# Designing a minibinder against a DUF1273 protein

The target is a DUF1273 domain-containing protein from Campylobacterota.

Target sequence: MLKIGITGHRNLNNSYINKYKLKSFHKLSELKKEYSNIIIYSALADGADRLVVHEALKLNIDFIAILPMDKNQYKTDFCIDSKKEFDSLLEKSKEIVTIPIYKKSKRDLQYELVGQYISDNCDILFALWDDKYNNLQGGTSEIVKYHLEQNKQLYHIKVDRNSI

Starting binder sequence: GDDLMREKVIEQGREIAREYLEREGERLEEGEGEDYAIDVVADALVEEYLDDDFSPELRRLFREVLKEVLRAYRREYRRRRRR

All structures and binding changes described here are computed predictions, not experimental observations.

## Round 1: E15L

The starting design is the first template. Its E15, on helix 1, only grazes target N18, and E15L exchanges this acidic side chain for a hydrophobic one.

Placed in the template, E15L leaves predicted binding about where it was. The leucine does settle against target N18, but covering a polar amide with hydrocarbon probably earns little. The substitution is not kept.

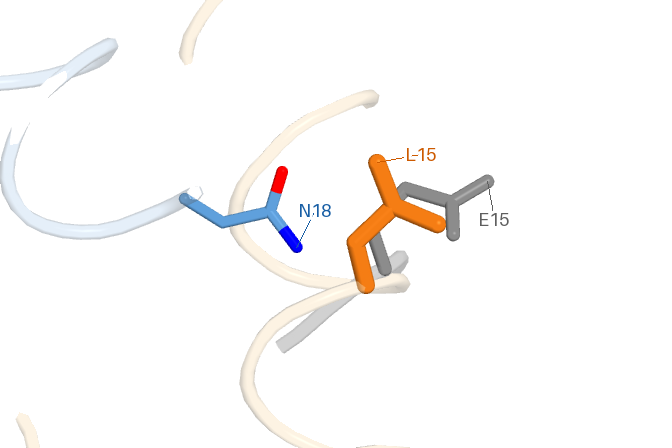
E15L beside target N18, with the old side chain in gray, the new one in orange and the target residue in blue. Dashes in these pictures mark polar contacts in a single prediction; the description keeps to bonds found in a majority of the models.

## Round 2: M5W + Q12N

On binder helix 1, M5 lies against target F25 and H26, and Q12 against target N18 and L22. M5W introduces a bulky ring system, while Q12N shortens the amide side chain by a methylene group.

The variant shows greatly reduced predicted binding. No reliable bound arrangement emerges, so its contacts cannot be read. Tryptophan may crowd a space that suits flexible methionine, or asparagine may fall short of its partners, but the effects cannot be separated. The template stands.

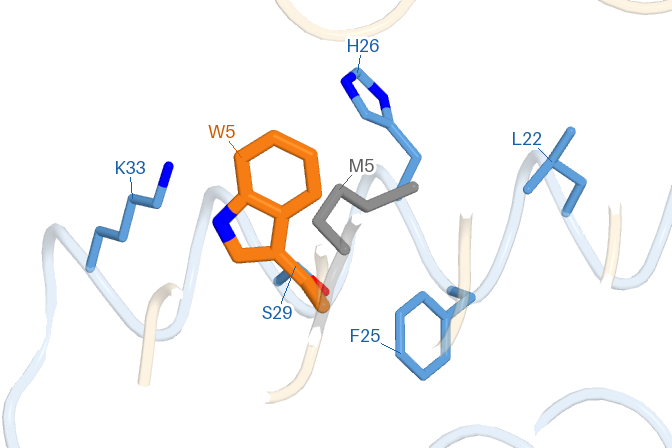
M5W with target L22, F25, H26, S29 and K33.

## Round 3: E48A + D53H

Binder E48, on helix 2, rests against target Y16, hydrogen-bonds to it and makes a backbone hydrogen bond with target K19. Binder D53, in a loop, brushes target H26. Both substitutions remove a carboxylate.

For predicted binding, E48A + D53H is strongly detrimental. Again the binder cannot be placed with confidence. Trimming position 48 or adding a ring near target H26 could each be responsible, and neither substitution is carried forward.

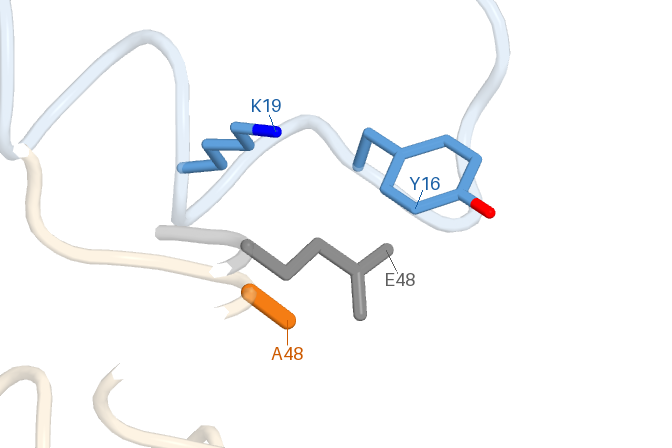
E48A with target Y16 and K19.

## Round 4: E15V

E15V puts a short, branched hydrophobic residue in place of the binder glutamate that skims target N18.

Predicted binding after E15V is essentially unchanged. Valine makes the same marginal contact with target N18. Since glutamate, leucine and valine fare alike, position 15 appears to contribute little in this template, which keeps E15.

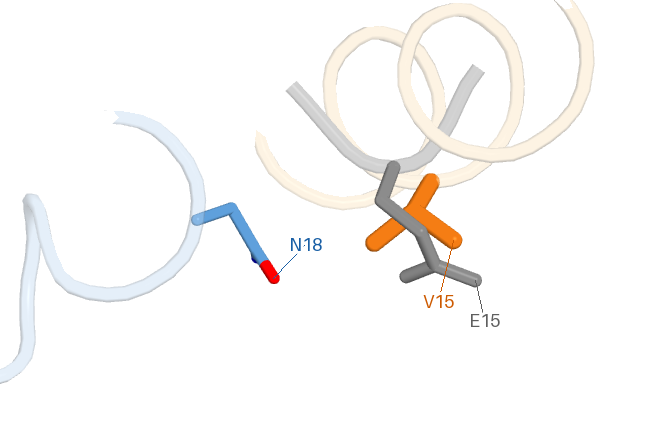
E15V beside target N18.

## Round 5: Y49N

Binder Y49, on helix 2, sits against target Y16 and K19. Y49N replaces its large aromatic ring with a small polar amide.

Following Y49N, the complex is predicted to be far more stable. N49 still meets target K19 but no longer Y16, and other contacts rearrange. Binder E15 closes on target N18, while binder E19 gains contact with target S15 and a hydrogen bond to the backbone of target N18. In exchange, binder Q12 stops packing against target N18, and binder E48 gives up its hydrogen bonds with target Y16 and K19.

A plausible reading is that the tyrosine acts as a wedge, and that removing it lets helix 1 seat better around target S15 and N18. The Y49N variant becomes the template.

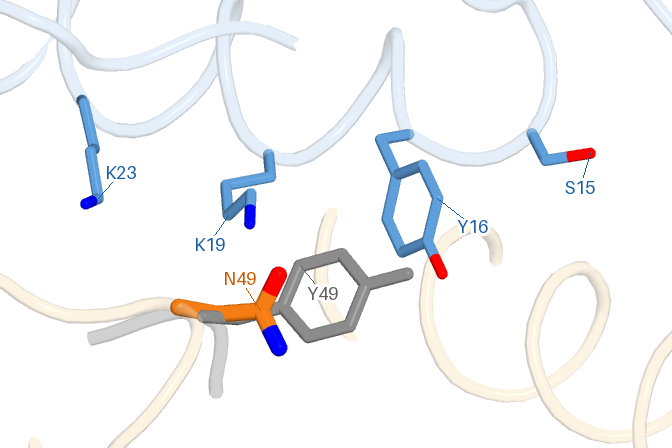
Y49N with target S15, Y16, K19 and K23.

## Round 6: K8R

Binder K8, on helix 1, lies along target F25 and forms a salt bridge with target E55, close to the like charge of target K58. K8R keeps the positive charge but spreads it over a larger guanidinium group.

The binder's predicted grip is thereby loosened. R8 retains the lysine's interactions and also presses against target K58, while binder Q12 regains its packing with target N18. Closer contact between positive side chains may cost more than the added packing returns. The template keeps K8.

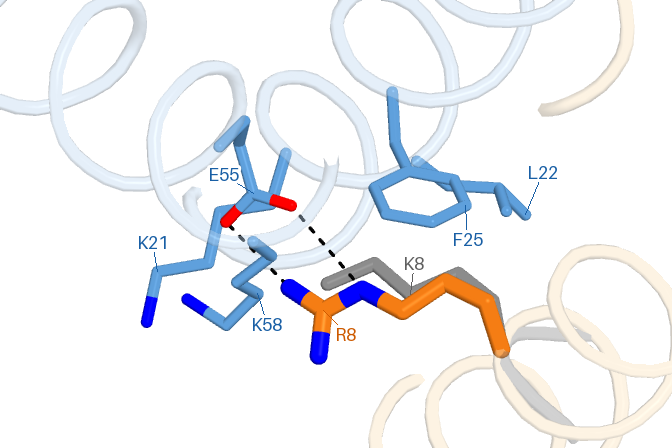
K8R with target K21, L22, F25, E55 and K58.

## Round 7: K8R + E19Q

Binder K8, beside target F25, E55 and K58, again becomes arginine, and binder E19 becomes its neutral counterpart, glutamine. E19, on helix 1, touches target S15 and N18 and hydrogen-bonds to both the side chain and the backbone of N18.

In the template, this pair shifts predicted binding sharply for the worse. R8 makes the same contacts as before, but Q19 keeps only a hydrogen bond to target N18. Binder L4 and E15 lose their packing against target F25 and N18 respectively, and binder R23 loses its hydrogen bond to the backbone of target S15.

The drop exceeds that of K8R alone, which implicates E19Q. A carboxylate accepts hydrogen bonds through both oxygens, and it may anchor this end of the helix in a way an amide cannot. Both substitutions are discarded.

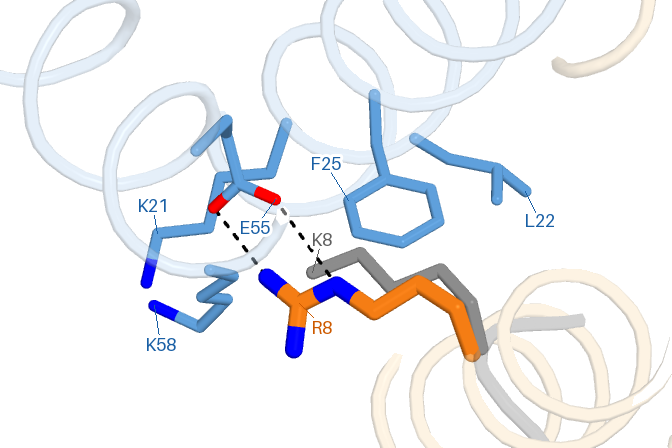
K8R, from the K8R + E19Q variant, with target K21, L22, F25, E55 and K58.

## Round 8: L58A

Binder L58, on helix 3, makes only glancing contact with target H26. L58A cuts its side chain back to a methyl group.

The L58A variant shows much weaker predicted binding. Alanine has no persistent contact with the target, and binder L4 loses its packing against target F25. These small changes hardly explain so large a loss. The leucine may support the binder's own helical bundle and so position the residues that do bind. L58 stays.

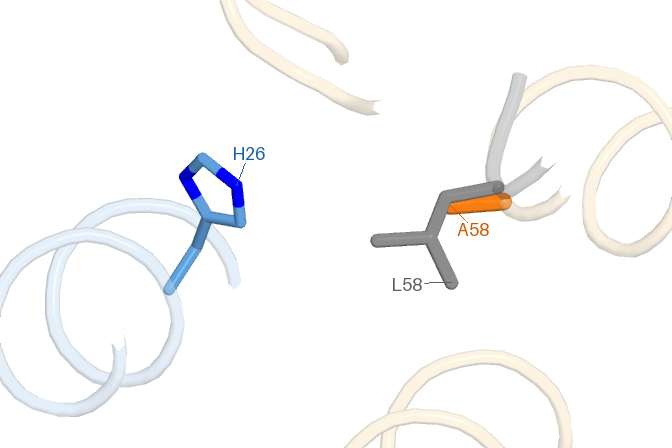
L58A near target H26.

## Round 9: D51E

Binder D51, in the loop after helix 2, nestles against target K23, forms a salt bridge with it and hydrogen-bonds to target Y155. D51E preserves the charge and adds a methylene group.

For computed binding, D51E is highly detrimental. E51 holds on to target K23 but loses Y155. Although binder E48 recovers its backbone hydrogen bond with target K19, binder E19 parts from target S15 and the N18 backbone, and binder R23 from the S15 backbone. The longer side chain probably cannot satisfy both of its partners, and accommodating it may unseat helix 1. The template keeps D51.

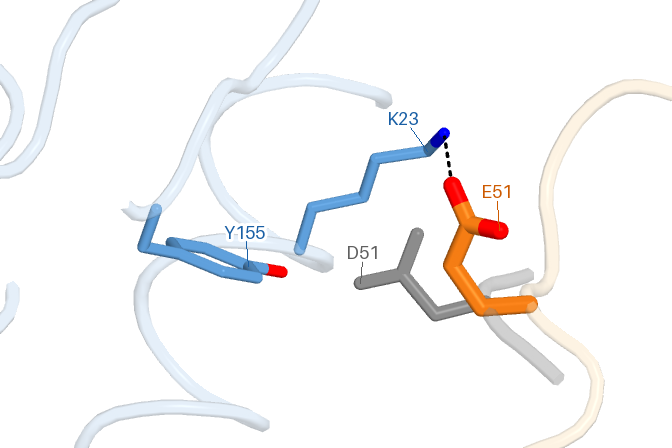
D51E with target K23 and Y155.

## Round 10: K8R + Q12L

Binder Q12 hydrogen-bonds to the side chain and backbone of target N18 and touches target L22. Q12L makes this position hydrophobic, while K8R again replaces the binder lysine next to target F25, E55 and K58.

Predicted binding after K8R + Q12L is improved. L12 forgoes the hydrogen bonds and fits against target N18, K21 and L22, and R8 repeats its contacts from round 6. Because K8R alone is unfavorable in the same template, the gain points to Q12L. Target L22 and the aliphatic stem of K21 likely offer a nonpolar patch that suits leucine better than an amide. Both substitutions join Y49N in the template.

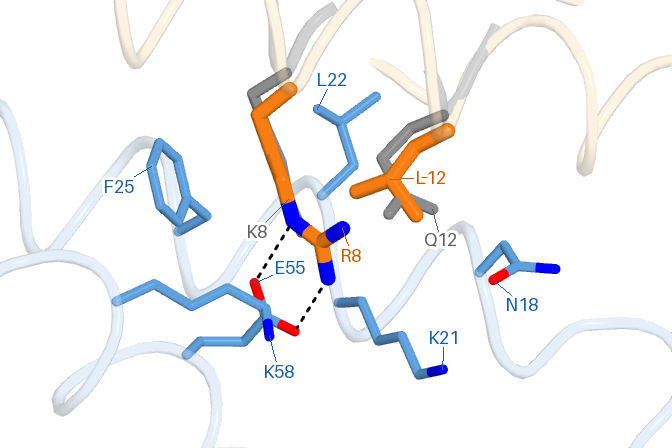
K8R + Q12L with target N18, K21, L22, F25, E55 and K58.

## Round 11: R14A

Binder R14 lies on helix 1 but has no lasting contact with the target. R14A removes its charge and most of its length.

Following R14A, the modelled complex is about equally stable. Alanine does not engage the target either, as expected for a position outside the binding face. The template retains R14.

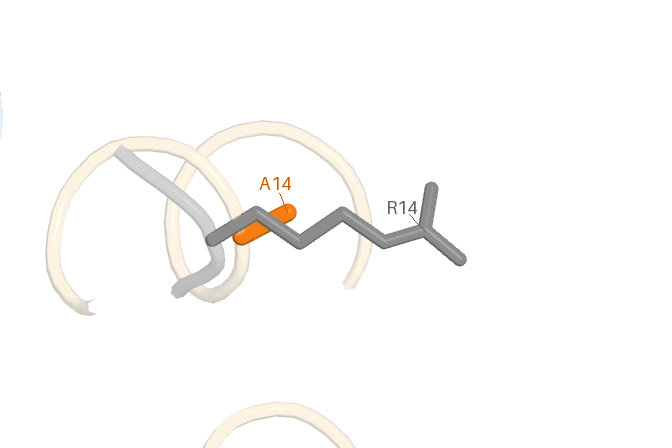
R14A, with no target residue near enough to be drawn.

## Round 12: E48D + F54L

In the current template, binder E48 forms a salt bridge with target K19, and the binder's loop residue F54 spans target L22 and H26. E48D + F54L makes both side chains smaller while keeping one acidic and the other hydrophobic.

With this alteration, the predicted hold on the target loosens. D48 has a backbone hydrogen bond with target K19 in place of the salt bridge, and L54 reaches target H26 but not L22. Lost reach is a reasonable explanation at either site, though neither is tested alone. The pair is not adopted.

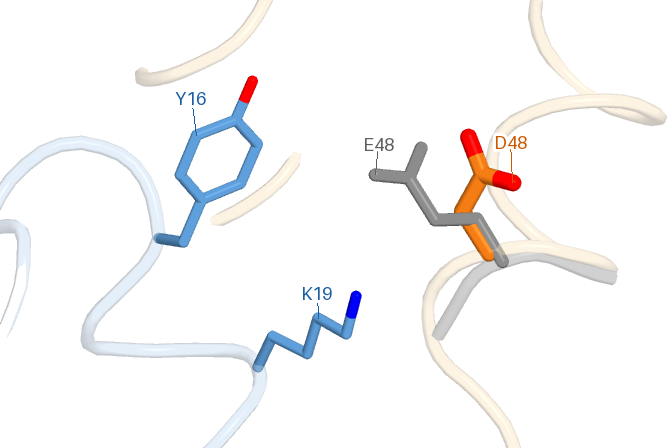
E48D with target Y16 and K19.

## Round 13: M5V + E15T

Binder M5 covers target F25 and H26, and binder E15 now rests on target N18. Both substitutions put short, beta-branched residues into helix 1.

Introduced into the template, M5V + E15T shifts predicted binding unfavorably. V5 only skims target F25, H26 and S29, and T15 scarcely reaches target N18. Binder E19 also loses its packing against target N18, and target K19 loses its salt bridge with binder E48 and its packing with binder N49.

The earlier tolerance at position 15 makes M5V the likelier cause, but this round does not isolate it, and beta branching at either site could weaken the helix. The template is unchanged.

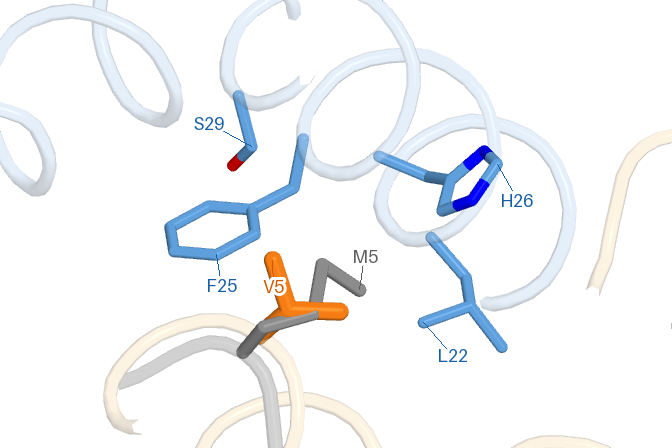
M5V with target L22, F25, H26 and S29.

## Round 14: D53Y

Binder D53 is only in fleeting contact with target H26. D53Y replaces this small acidic loop residue with a large aromatic one.

The D53Y variant shows severely reduced predicted binding. Y53 lies against target H26 and hydrogen-bonds to it, but the whole binder shifts. Binder E11 and E15 form salt bridges with target K58 and K21 respectively, and binder A44 meets target K19. Meanwhile binder L12 leaves target K21, and target N18 loses its packing with binder E15 and a hydrogen bond with binder E19.

The ring appears to lever helix 1 out of a better seat, and the new contacts do not seem to compensate. D53 stays.

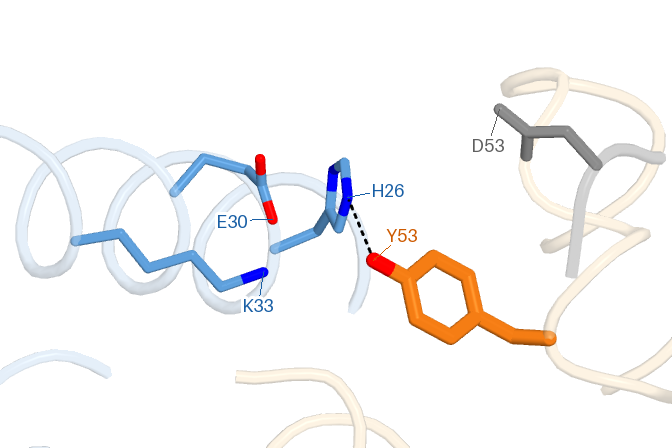
D53Y with target H26, E30 and K33, with the old binder superimposed on the new pose.

## Round 15: L4M + F62L

Binder L4, on helix 1, lightly touches target F25 and K58, while binder F62, on helix 3, leans on target L22. L4M lengthens the former, and F62L takes the ring from the latter.

For predicted binding, L4M + F62L is detrimental. M4 reaches target L59, but L62 is left with only faint contact with target L22. Binder E48 trades its salt bridge with target K19 for packing against target Y16. Poorer coverage of target L22 may outweigh the new contacts, although either substitution could contribute. Neither is kept.

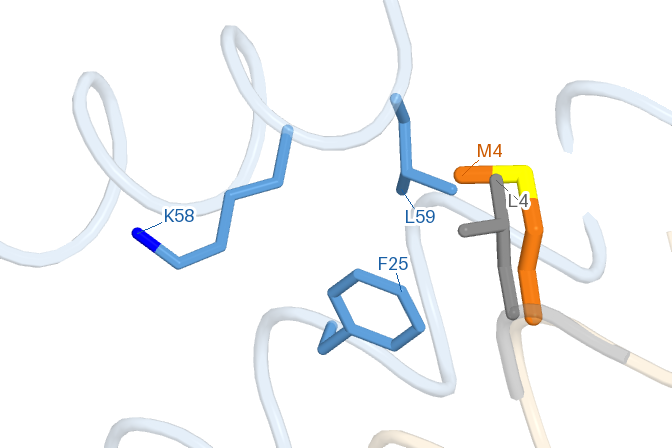
L4M with target F25, K58 and L59.

## The final design

The best design is the template from round 10, which carries K8R + Q12L + Y49N. It is predicted to bind far better than the starting design, and its interface is modelled with confidence.

Final binder sequence: GDDLMRERVIELGREIAREYLEREGERLEEGEGEDYAIDVVADALVEENLDDDFSPELRRLFREVLKEVLRAYRREYRRRRRR

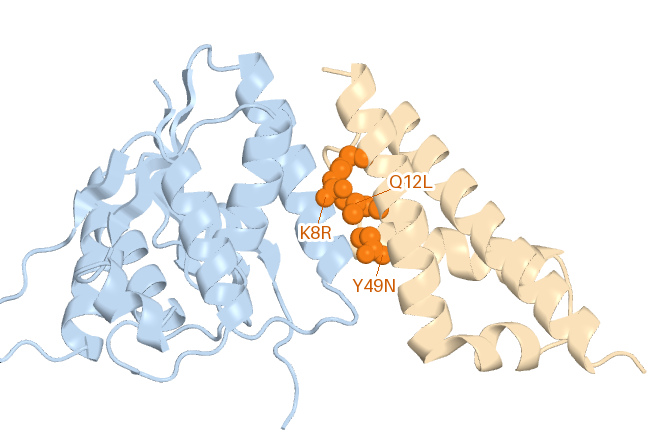
The final complex, with the target in pale blue, the binder in pale orange and the side chains changed by K8R + Q12L + Y49N as orange spheres.

## What this target wants from a binder

The predictions favor hydrophobic side chains with enough reach to cover target L22, F25 and H26. Binder L12, L50, F54 and F62 surround target L22, and binder M5 lies across target F25 and H26. The evidence is clearest for leucine at position 12, since positions 5, 54 and 62 change only in pairs and position 50 is never varied.

Around this patch, the predictions favor closely fitted polar residues. The binder does best with glutamate at 19 for hydrogen bonds to target N18, aspartate at 51 for target K23 and Y155, and the small asparagine at 49 beside target K19. Binder D2, R8 and E48 add salt bridges with target K33, E55 and K19 respectively. R8 is not itself a demonstrated gain: it is unfavorable alone, and lysine is never tried alongside L12.

The changes to avoid, by these predictions, are lengthening binder D51, neutralizing E19, placing tyrosine at 49 or 53, and truncating L58, even though that leucine scarcely meets the target. Binder positions 14 and 15 tolerate the single substitutions tried and appear to offer the most freedom.